# Fitting a nanobody to a GPW/gp25 family protein

This site on a GPW/gp25 family protein from Alteromonadales mixes greasy side chains with positively charged ones across helices, a strand and loops. A binder has to cover the nonpolar surface without stranding charges away from water.

Target sequence: MWQGMNKSTGRKITDAEHISQSVTDIITTPIGSRVMRRNYGSYVPRLLDYPQNNATRMRLIAATVMALTDFEPRIRVRKVEIYADKGGKMLMTINADRADSGEMLTLENIRMTTA

Starting nanobody: QLQLVESGGGLVQAGGSMRLSCAASGSIENYIMGWHRQAPGKQRELVAAIVGNVTFYDDSVKGRFTISRDNTKNTVYLQMNSLKVEDTAVYYCARINLIGSVWYVYWGQGTQVTVSS

Computed backbone of the complex, before any changes:
């Protein structure tokens, strides 16, 4: 009984999960790192090496919006929040609207690095 | 060549409001647009920016200033409310291109905003 329930919940991915996976992949993929898609990704990984001040925060937000505009057309980004967790890891929360329905979607706790 | 022309600056009393406009000679859609300011003796600083539908504000103006754009008119606006003497500066419109980690900025000529007590 327990194992069937867990397997059932793990078998299908909702549209929201697909969008979340795509957004995370876009943000964390350095531009130029994909052989078949050299322009795919974002400048976010590069910007994380800079001092984390107000100017860098604005650059991170702009890089995120530009990359998602190019590569995730199912959403329109409304807000990007950048913060650090207890361990000092940089996280991002994105508020967006679905392009097809206008419904709100919140993508929380997106890691900006691949490790 | 891209031209950015600011307007709407002038003299205003503290606590007042003012709206700046920036008319671009070309498309601003799909670009980062921003307002910067330079007070006497200080370096030019980013005040507000807009990319897509996302806005960003310096902490000193958050809640008082609002950036917006009209892509059909190729115009960017800065609504400034609850103005303080410290907001006195030349305000510059900018179109910003982010390549890698570097901002490349096309500047307007600037418009003076003076807030009197």
């Amino acid at each position: 009984m327990w194992q069937g329930m867990n397997k059932s919940t793990g078998r299908k991915i909702t549209d929201a999960e697909h969008i979340s996976q795509s957004v995370t992949d876009i943000i964390t993929t350095p531009i130029g790192s994909r052989v078949m898609r050299r322009n795919y990704g974002s400048y976010v990984p590069r910007l994380l090496d800079y001092p984390q001040n107000n100017a860098t925060r604005m650059r991170l937000i702009a890089a995120t919006v530009m990359a998602l505009t190019d590569f995730e057309p199912r959403i329109r980004v409304r807000k990007v929040e950048i913060y650090a967790d207890k361990g000092g890891k940089m996280l991002m929360t994105i508020n967006a609207d679905r392009a097809d329905s206008g419904e709100m979607l919140t993508l929380e706790n997106i890691r900006m690095t691949t490790a | 060549q891209l031209q950015l022309v600011e307007s709407g600056g002038g003299l205003v009393q503290a606590g007042g409001s003012m709206r700046l406009s920036c008319a671009a000679s070309g498309s601003i859609e799909n670009y980062i647009m921003g307002w910067h300011r330079q007070a006497p003796g200080k370096q030019r600083e980013l005040v507000a920016a807009i990319v897509g539908n996302v806005t960003f504000y310096d902490d000193s103006v958050k809640g008082r200033f609002t950036i917006s754009r009209d892509n059909t008119k190729n115009t960017v606006y800065l609504q400034m409310n609850s103005l303080k003497v410290e907001d006195t500066a030349v305000y510059y419109c900018a179109r910003i291109n982010l390549i890698g980690s570097v901002w490349y900025v096309y500047w307007g000529q600037g418009t003076q905003v003076t807030v009197s007590s």

All structures and binding outcomes here are computed, not measured. Residues are numbered sequentially along each chain, not by an antibody scheme. Each mutant is compared with the working design, the best so far.

## 1. I32Y

Binder Ile32, in CDR1, rests against target Ala62 and Met66. How does I32Y stack up against the starting design?

It is predicted to fall behind. The mutant has no reliable pose to inspect, but a tyrosine ring may be too bulky here.

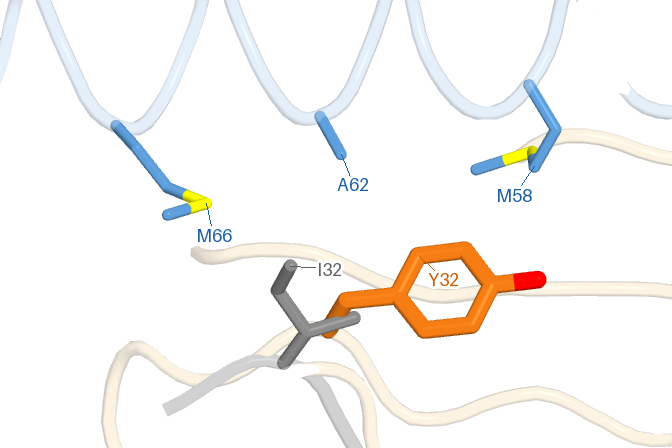
I32Y with target Met58, Ala62 and Met66, showing the old side chain in gray, the new in orange and the target's residues in blue. In every panel, a dashed line is a polar contact in that particular model; only those that persist from model to model count as bonds in the text.

## 2. N53E

Binder Asn53, in CDR2, only grazes target Arg76, Val77 and Arg78. What happens to binding with N53E?

Predicted binding goes up, and the change is carried forward. Glu53 forms a salt bridge with target Arg78, probably the source of the gain on this basic strand. Elsewhere, binder Leu98 picks up target Met66, while binder Ser101 and Trp103 stop packing against target Tyr50 and Met58, respectively.

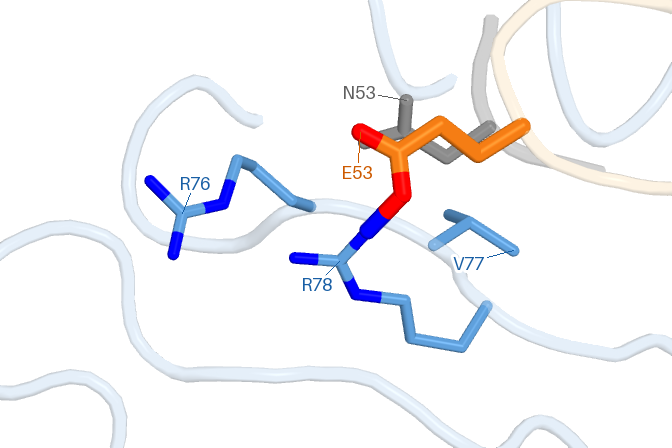
N53E with target Arg76, Val77 and Arg78.

## 3. F56Q

Binder Phe56, in CDR2, lies across target Asn54, Arg57, Met58 and Ile61. What verdict would you give F56Q?

Unfavourable: modelled binding goes down. Gln56 keeps only Met58 and Ile61, suggesting that a flexible amide covers this helix less well than a flat ring.

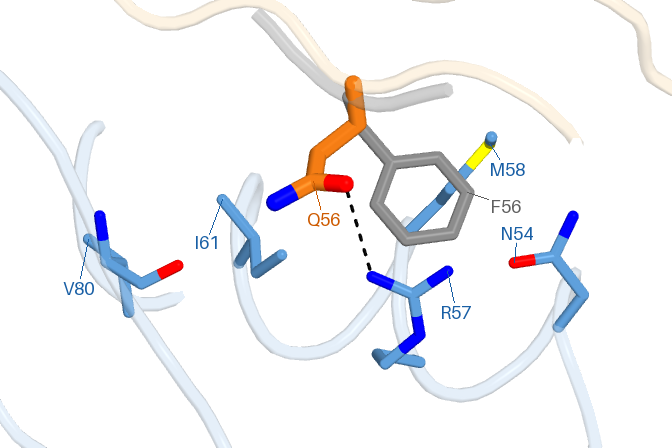
F56Q with target Asn54, Arg57, Met58, Ile61 and Val80.

## 4. V54L

Binder Val54, in CDR2, nestles between the target's helical Val65 and strand residues Val77, Arg78 and Lys79. Does V54L retain less affinity than the working design?

Yes, far less in the prediction, and no dependable pose emerges. Leucine is also greasy but reaches farther, so it may overfill the space.

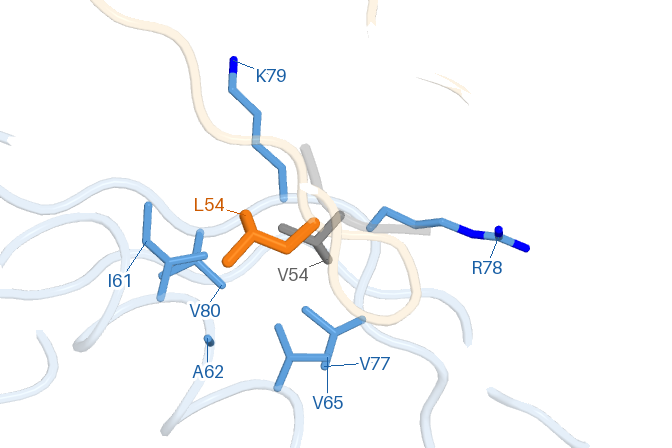
V54L laid onto the working design's pose, with target Ile61, Ala62, Val65 and Val77 through Val80.

## 5. W103D

Binder Trp103, in CDR3, leans on target Arg59. Would W103D bind less well than the working design?

No, it is predicted to bind far better, and the change stays. Asp103 hardly reaches Arg59, but that arginine now hydrogen-bonds to the backbone of binder Asn97 and packs against binder Leu98. Binder Val51 also gains target Met66, while the binder's Gly100 backbone loses its bond to target Tyr43. A small acidic residue may let the loop settle around the positive arginine.

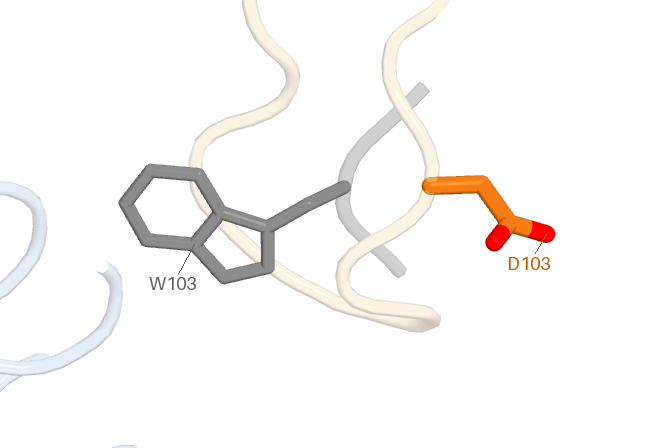
W103D with the old binder laid onto the new pose and no target residue close enough to draw.

## 6. D103Q

Binder Asp103 now just brushes target Arg59. How does D103Q compare with the working design?

It comes out behind in predicted binding. Gln103 makes no lasting target contact, and binder Asn97 loses its backbone bond to Arg59. Aspartate's charge or shortness therefore seems to matter, beyond the removal of a ring.

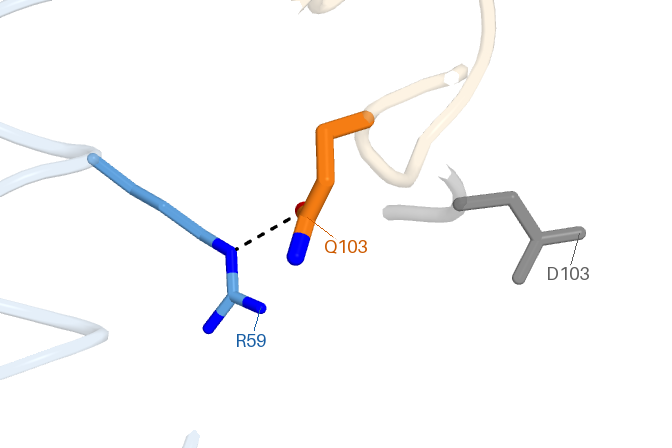
D103Q with target Arg59, the old binder laid onto the new pose.

## 7. A49W

Binder Ala49, in CDR2, touches target Met58. What does A49W do to binding?

Predicted binding drops sharply. Trp49 reaches target Ala62 as well as Met58, but binder Phe56 loses target Asn54 and Arg57, and binder Asp58 loses its hydrogen bond to that asparagine. The large ring probably wedges its neighbours off the helix.

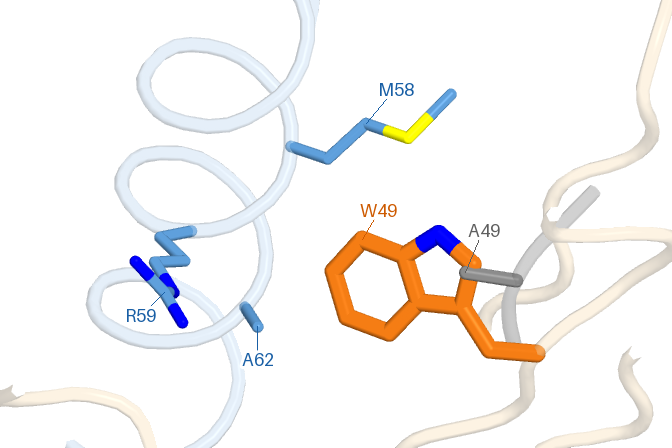
A49W with target Met58, Arg59 and Ala62.

## 8. I32K

Binder Ile32 still covers target Ala62 and Met66. How would you judge I32K?

Very unfavourable: computed binding falls steeply, with no trustworthy pose. Lysine would bring charge onto a nonpolar patch. Together with I32Y, this suggests a need for a compact hydrocarbon side chain.

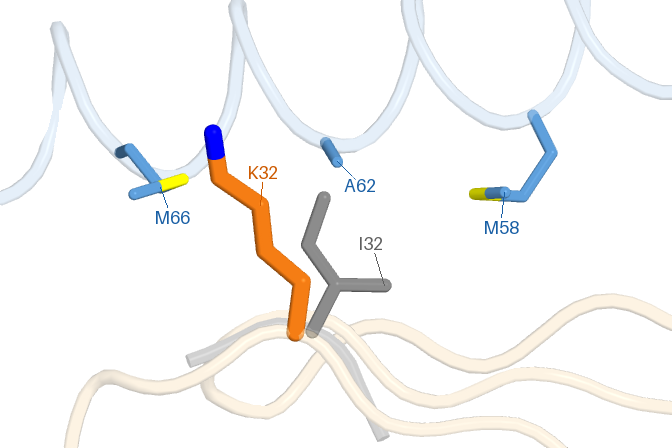
I32K laid onto the working design's pose, with target Met58, Ala62 and Met66.

## 9. I99W

Binder Ile99, in CDR3, contacts target Tyr43, Arg46 and Leu47. Does I99W hold less affinity than the working design?

Yes, it is expected to hold less. Trp99 keeps only Tyr43, perhaps because a rigid ring cannot follow the surface that branched isoleucine fits.

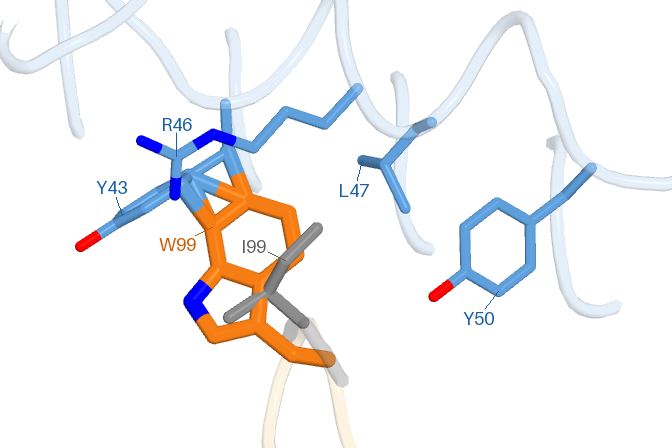
I99W with target Tyr43, Arg46, Leu47 and Tyr50.

## 10. V105Y

Binder Val105, in CDR3, has no persistent contact with the target. Would V105Y bind less well?

No, it is modelled to bind better and becomes the working design. Tyr105 packs against target Arg59 and hydrogen-bonds to it, and the backbone of binder Gly100 gains a bond to the same arginine. Tyrosine likely supplies the reach and polar tip that valine lacks.

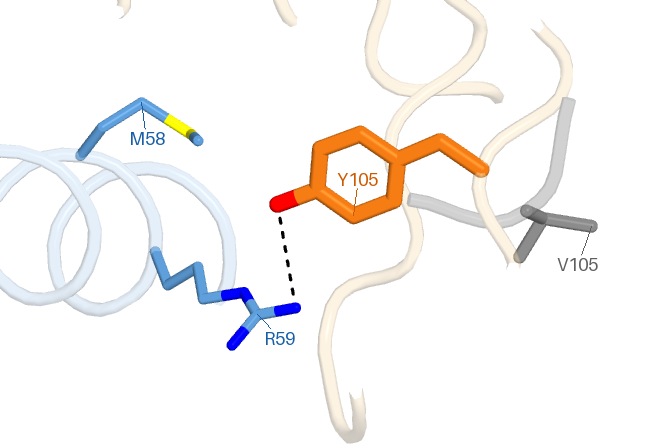
V105Y with target Met58 and Arg59.

## 11. D103W

With Tyr105 in place, binder Asp103 has no stable target contact. How does restoring tryptophan, D103W, stack up?

Its predicted binding trails the working design's. Trp103 packs against target Leu47, Arg59 and Ala62, yet binder Val51 loses target Met66, binder Ile96 loses target Met58, and binder Asn97 loses its backbone bond to Arg59. The ring apparently makes its contacts at the expense of more useful ones.

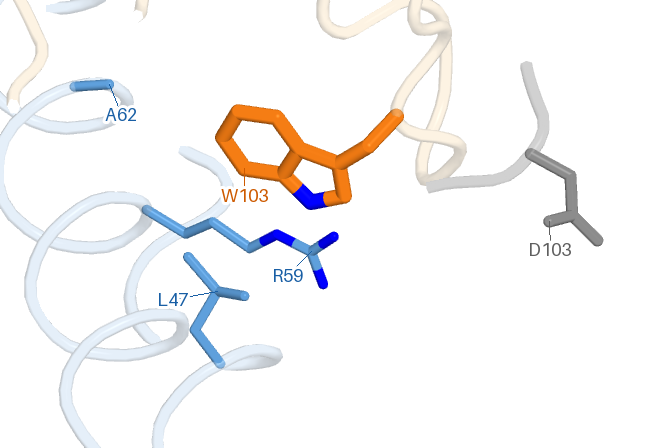
D103W with target Leu47, Arg59 and Ala62, the old binder laid onto the new pose.

## 12. S101G

Binder Ser101, in CDR3, only skims target Arg59. What happens to binding with S101G?

It is predicted to go down. Gly101 makes only glancing contacts, though the binder's Gly100 backbone gains bonds to target Tyr43 and Arg46, and binder Leu98 gains target Met66. The binder's Val51, Ile96 and Asn97 lose the same contacts as in D103W. Glycine's flexibility may shift the loop into a less useful shape.

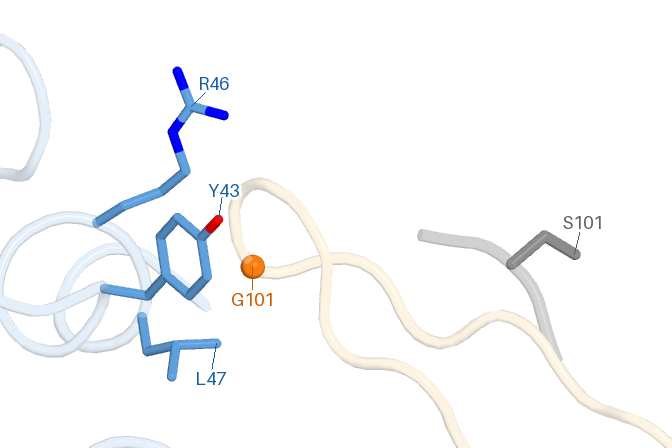
S101G with target Tyr43, Arg46 and Leu47, the old binder laid onto the new pose.

## 13. N97D

Binder Asn97, in CDR3, hydrogen-bonds through its backbone to target Arg59. What verdict does N97D deserve?

Unfavourable: expected binding declines. Asp97 has no steady hold on the target. Binder Asp103 gains a salt bridge to Arg59, but binder Leu98 loses its backbone bond there, and binder Val51 and Ile96 lose target Met66 and Met58, respectively. The added charge may rearrange the loop around the arginine.

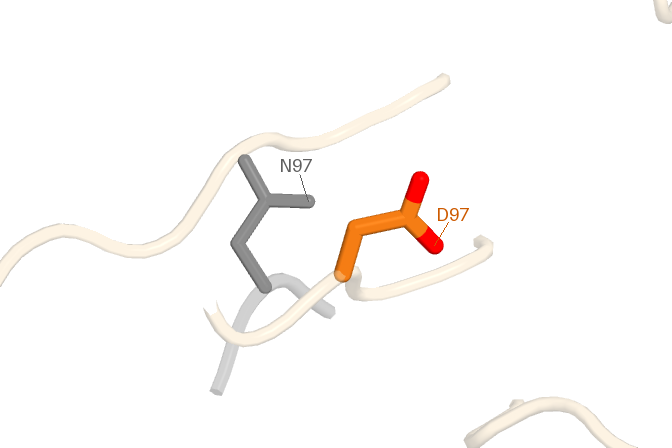
N97D, with no target residue close enough to draw.

## 14. F56L

Binder Phe56 now covers target Asn54, Arg57 and Met58. Does F56L retain less affinity?

Yes, predicted affinity is much lower. Leu56 touches only target Met58 and Ile61, and the binder's CDR3 loses backbone bonds to target Tyr50 and Arg59. Greasiness alone does not seem to replace the ring.

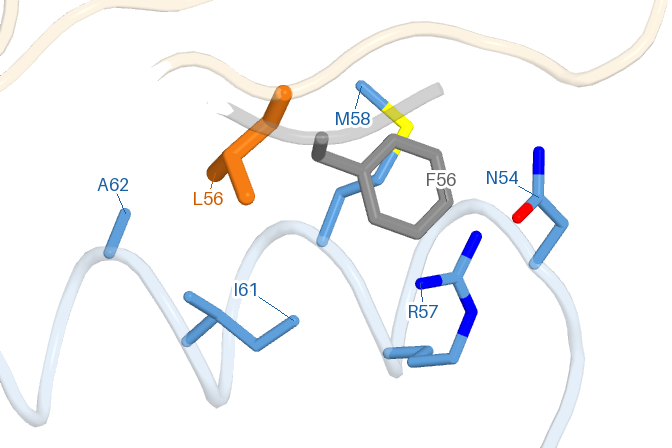
F56L with target Asn54, Arg57, Met58, Ile61 and Ala62.

## 15. F56N

F56N puts a short amide where binder Phe56 meets target Asn54, Arg57 and Met58. Would this mutant bind less well?

Yes, far less well as modelled. Asn56 hydrogen-bonds to target Arg57 and touches Met58 and Ile61, while binder Ile96 loses Met58. The new bond apparently cannot repay the lost aromatic surface.

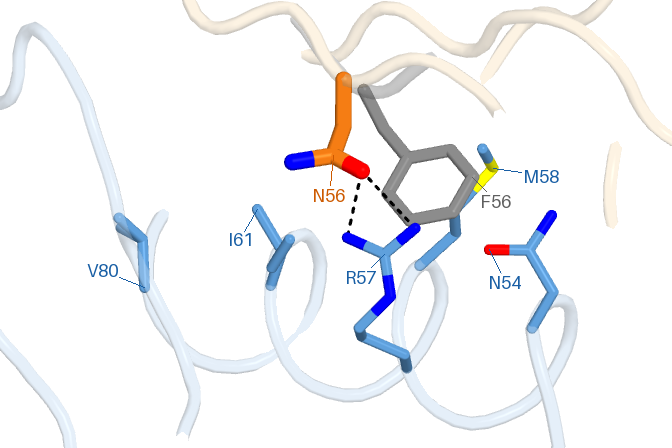
F56N with target Asn54, Arg57, Met58, Ile61 and Val80.

## 16. A49Y

Binder Ala49 still sits against target Met58. Where does A49Y stand relative to the working design?

Far behind in predicted binding. Tyr49 bonds to the backbone of Met58 and packs against it and target Ala62. Binder Asp103 also gains a salt bridge to target Arg59. However, binder Phe56 and Asp58 lose target Asn54, and binder Val51 loses target Met66. As with tryptophan, crowding is the likely cause.

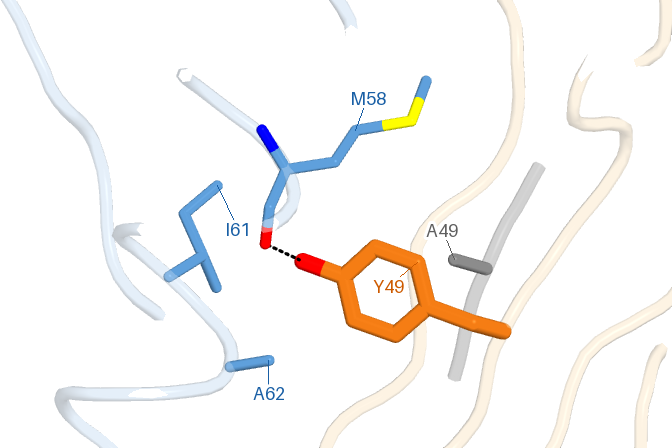
A49Y with target Met58, Ile61 and Ala62.

## 17. V51M

Binder Val51, in CDR2, fits against target Ala62, Val65 and Met66. What becomes of binding with V51M?

It is predicted to fall sharply. Met51 keeps those partners, but binder Ile32 loses target Met66, and binder Val54 loses target Val77 and Arg78. The longer side chain probably props its neighbours away.

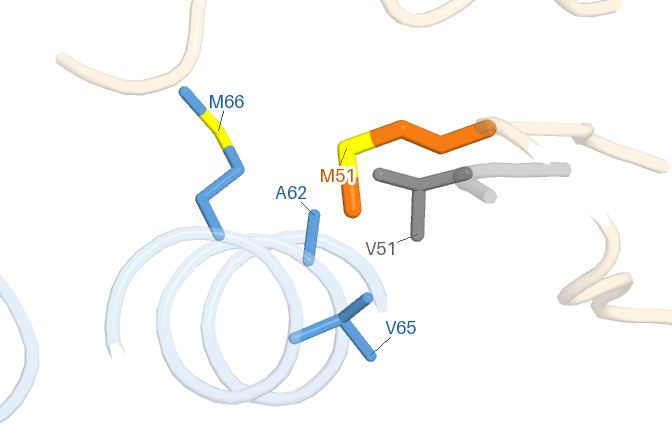
V51M with target Ala62, Val65 and Met66.

## What this target wants

The best design carries N53E, W103D and V105Y, and is predicted to bind far better than the start.

Final sequence: QLQLVESGGGLVQAGGSMRLSCAASGSIENYIMGWHRQAPGKQRELVAAIVGEVTFYDDSVKGRFTISRDNTKNTVYLQMNSLKVEDTAVYYCARINLIGSVDYYYWGQGTQVTVSS

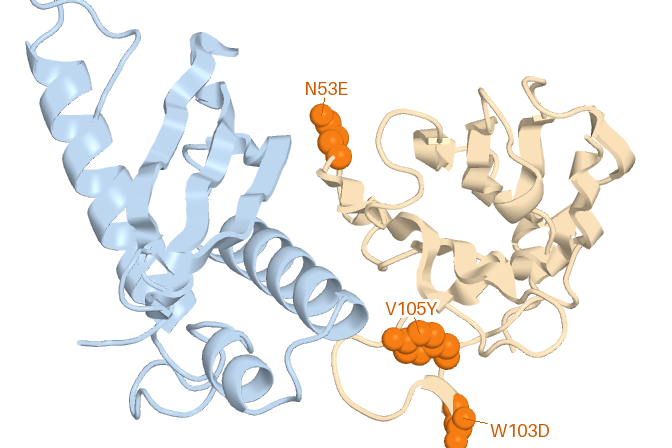
The final complex, with the target pale blue, the binder pale orange and side chains that differ from the start as orange spheres.

The predictions favour compact nonpolar side chains at binder positions 32, 49, 51 and 54, covering target Met58, Ala62, Val65, Met66 and the adjoining strand. Beside them, they favour phenylalanine's ring at binder position 56 and an acid at 53 to pair with target Arg78.

In CDR3, they favour surrounding target Arg59 with backbone hydrogen bonds and binder Tyr105. The loop does best with branched Ile99, neutral Asn97, Ser101 rather than glycine, and a small acid at 103, even without direct contact.

They disfavour extra bulk or charge on the nonpolar patch, and changes that win a local contact by dislodging well-placed neighbours.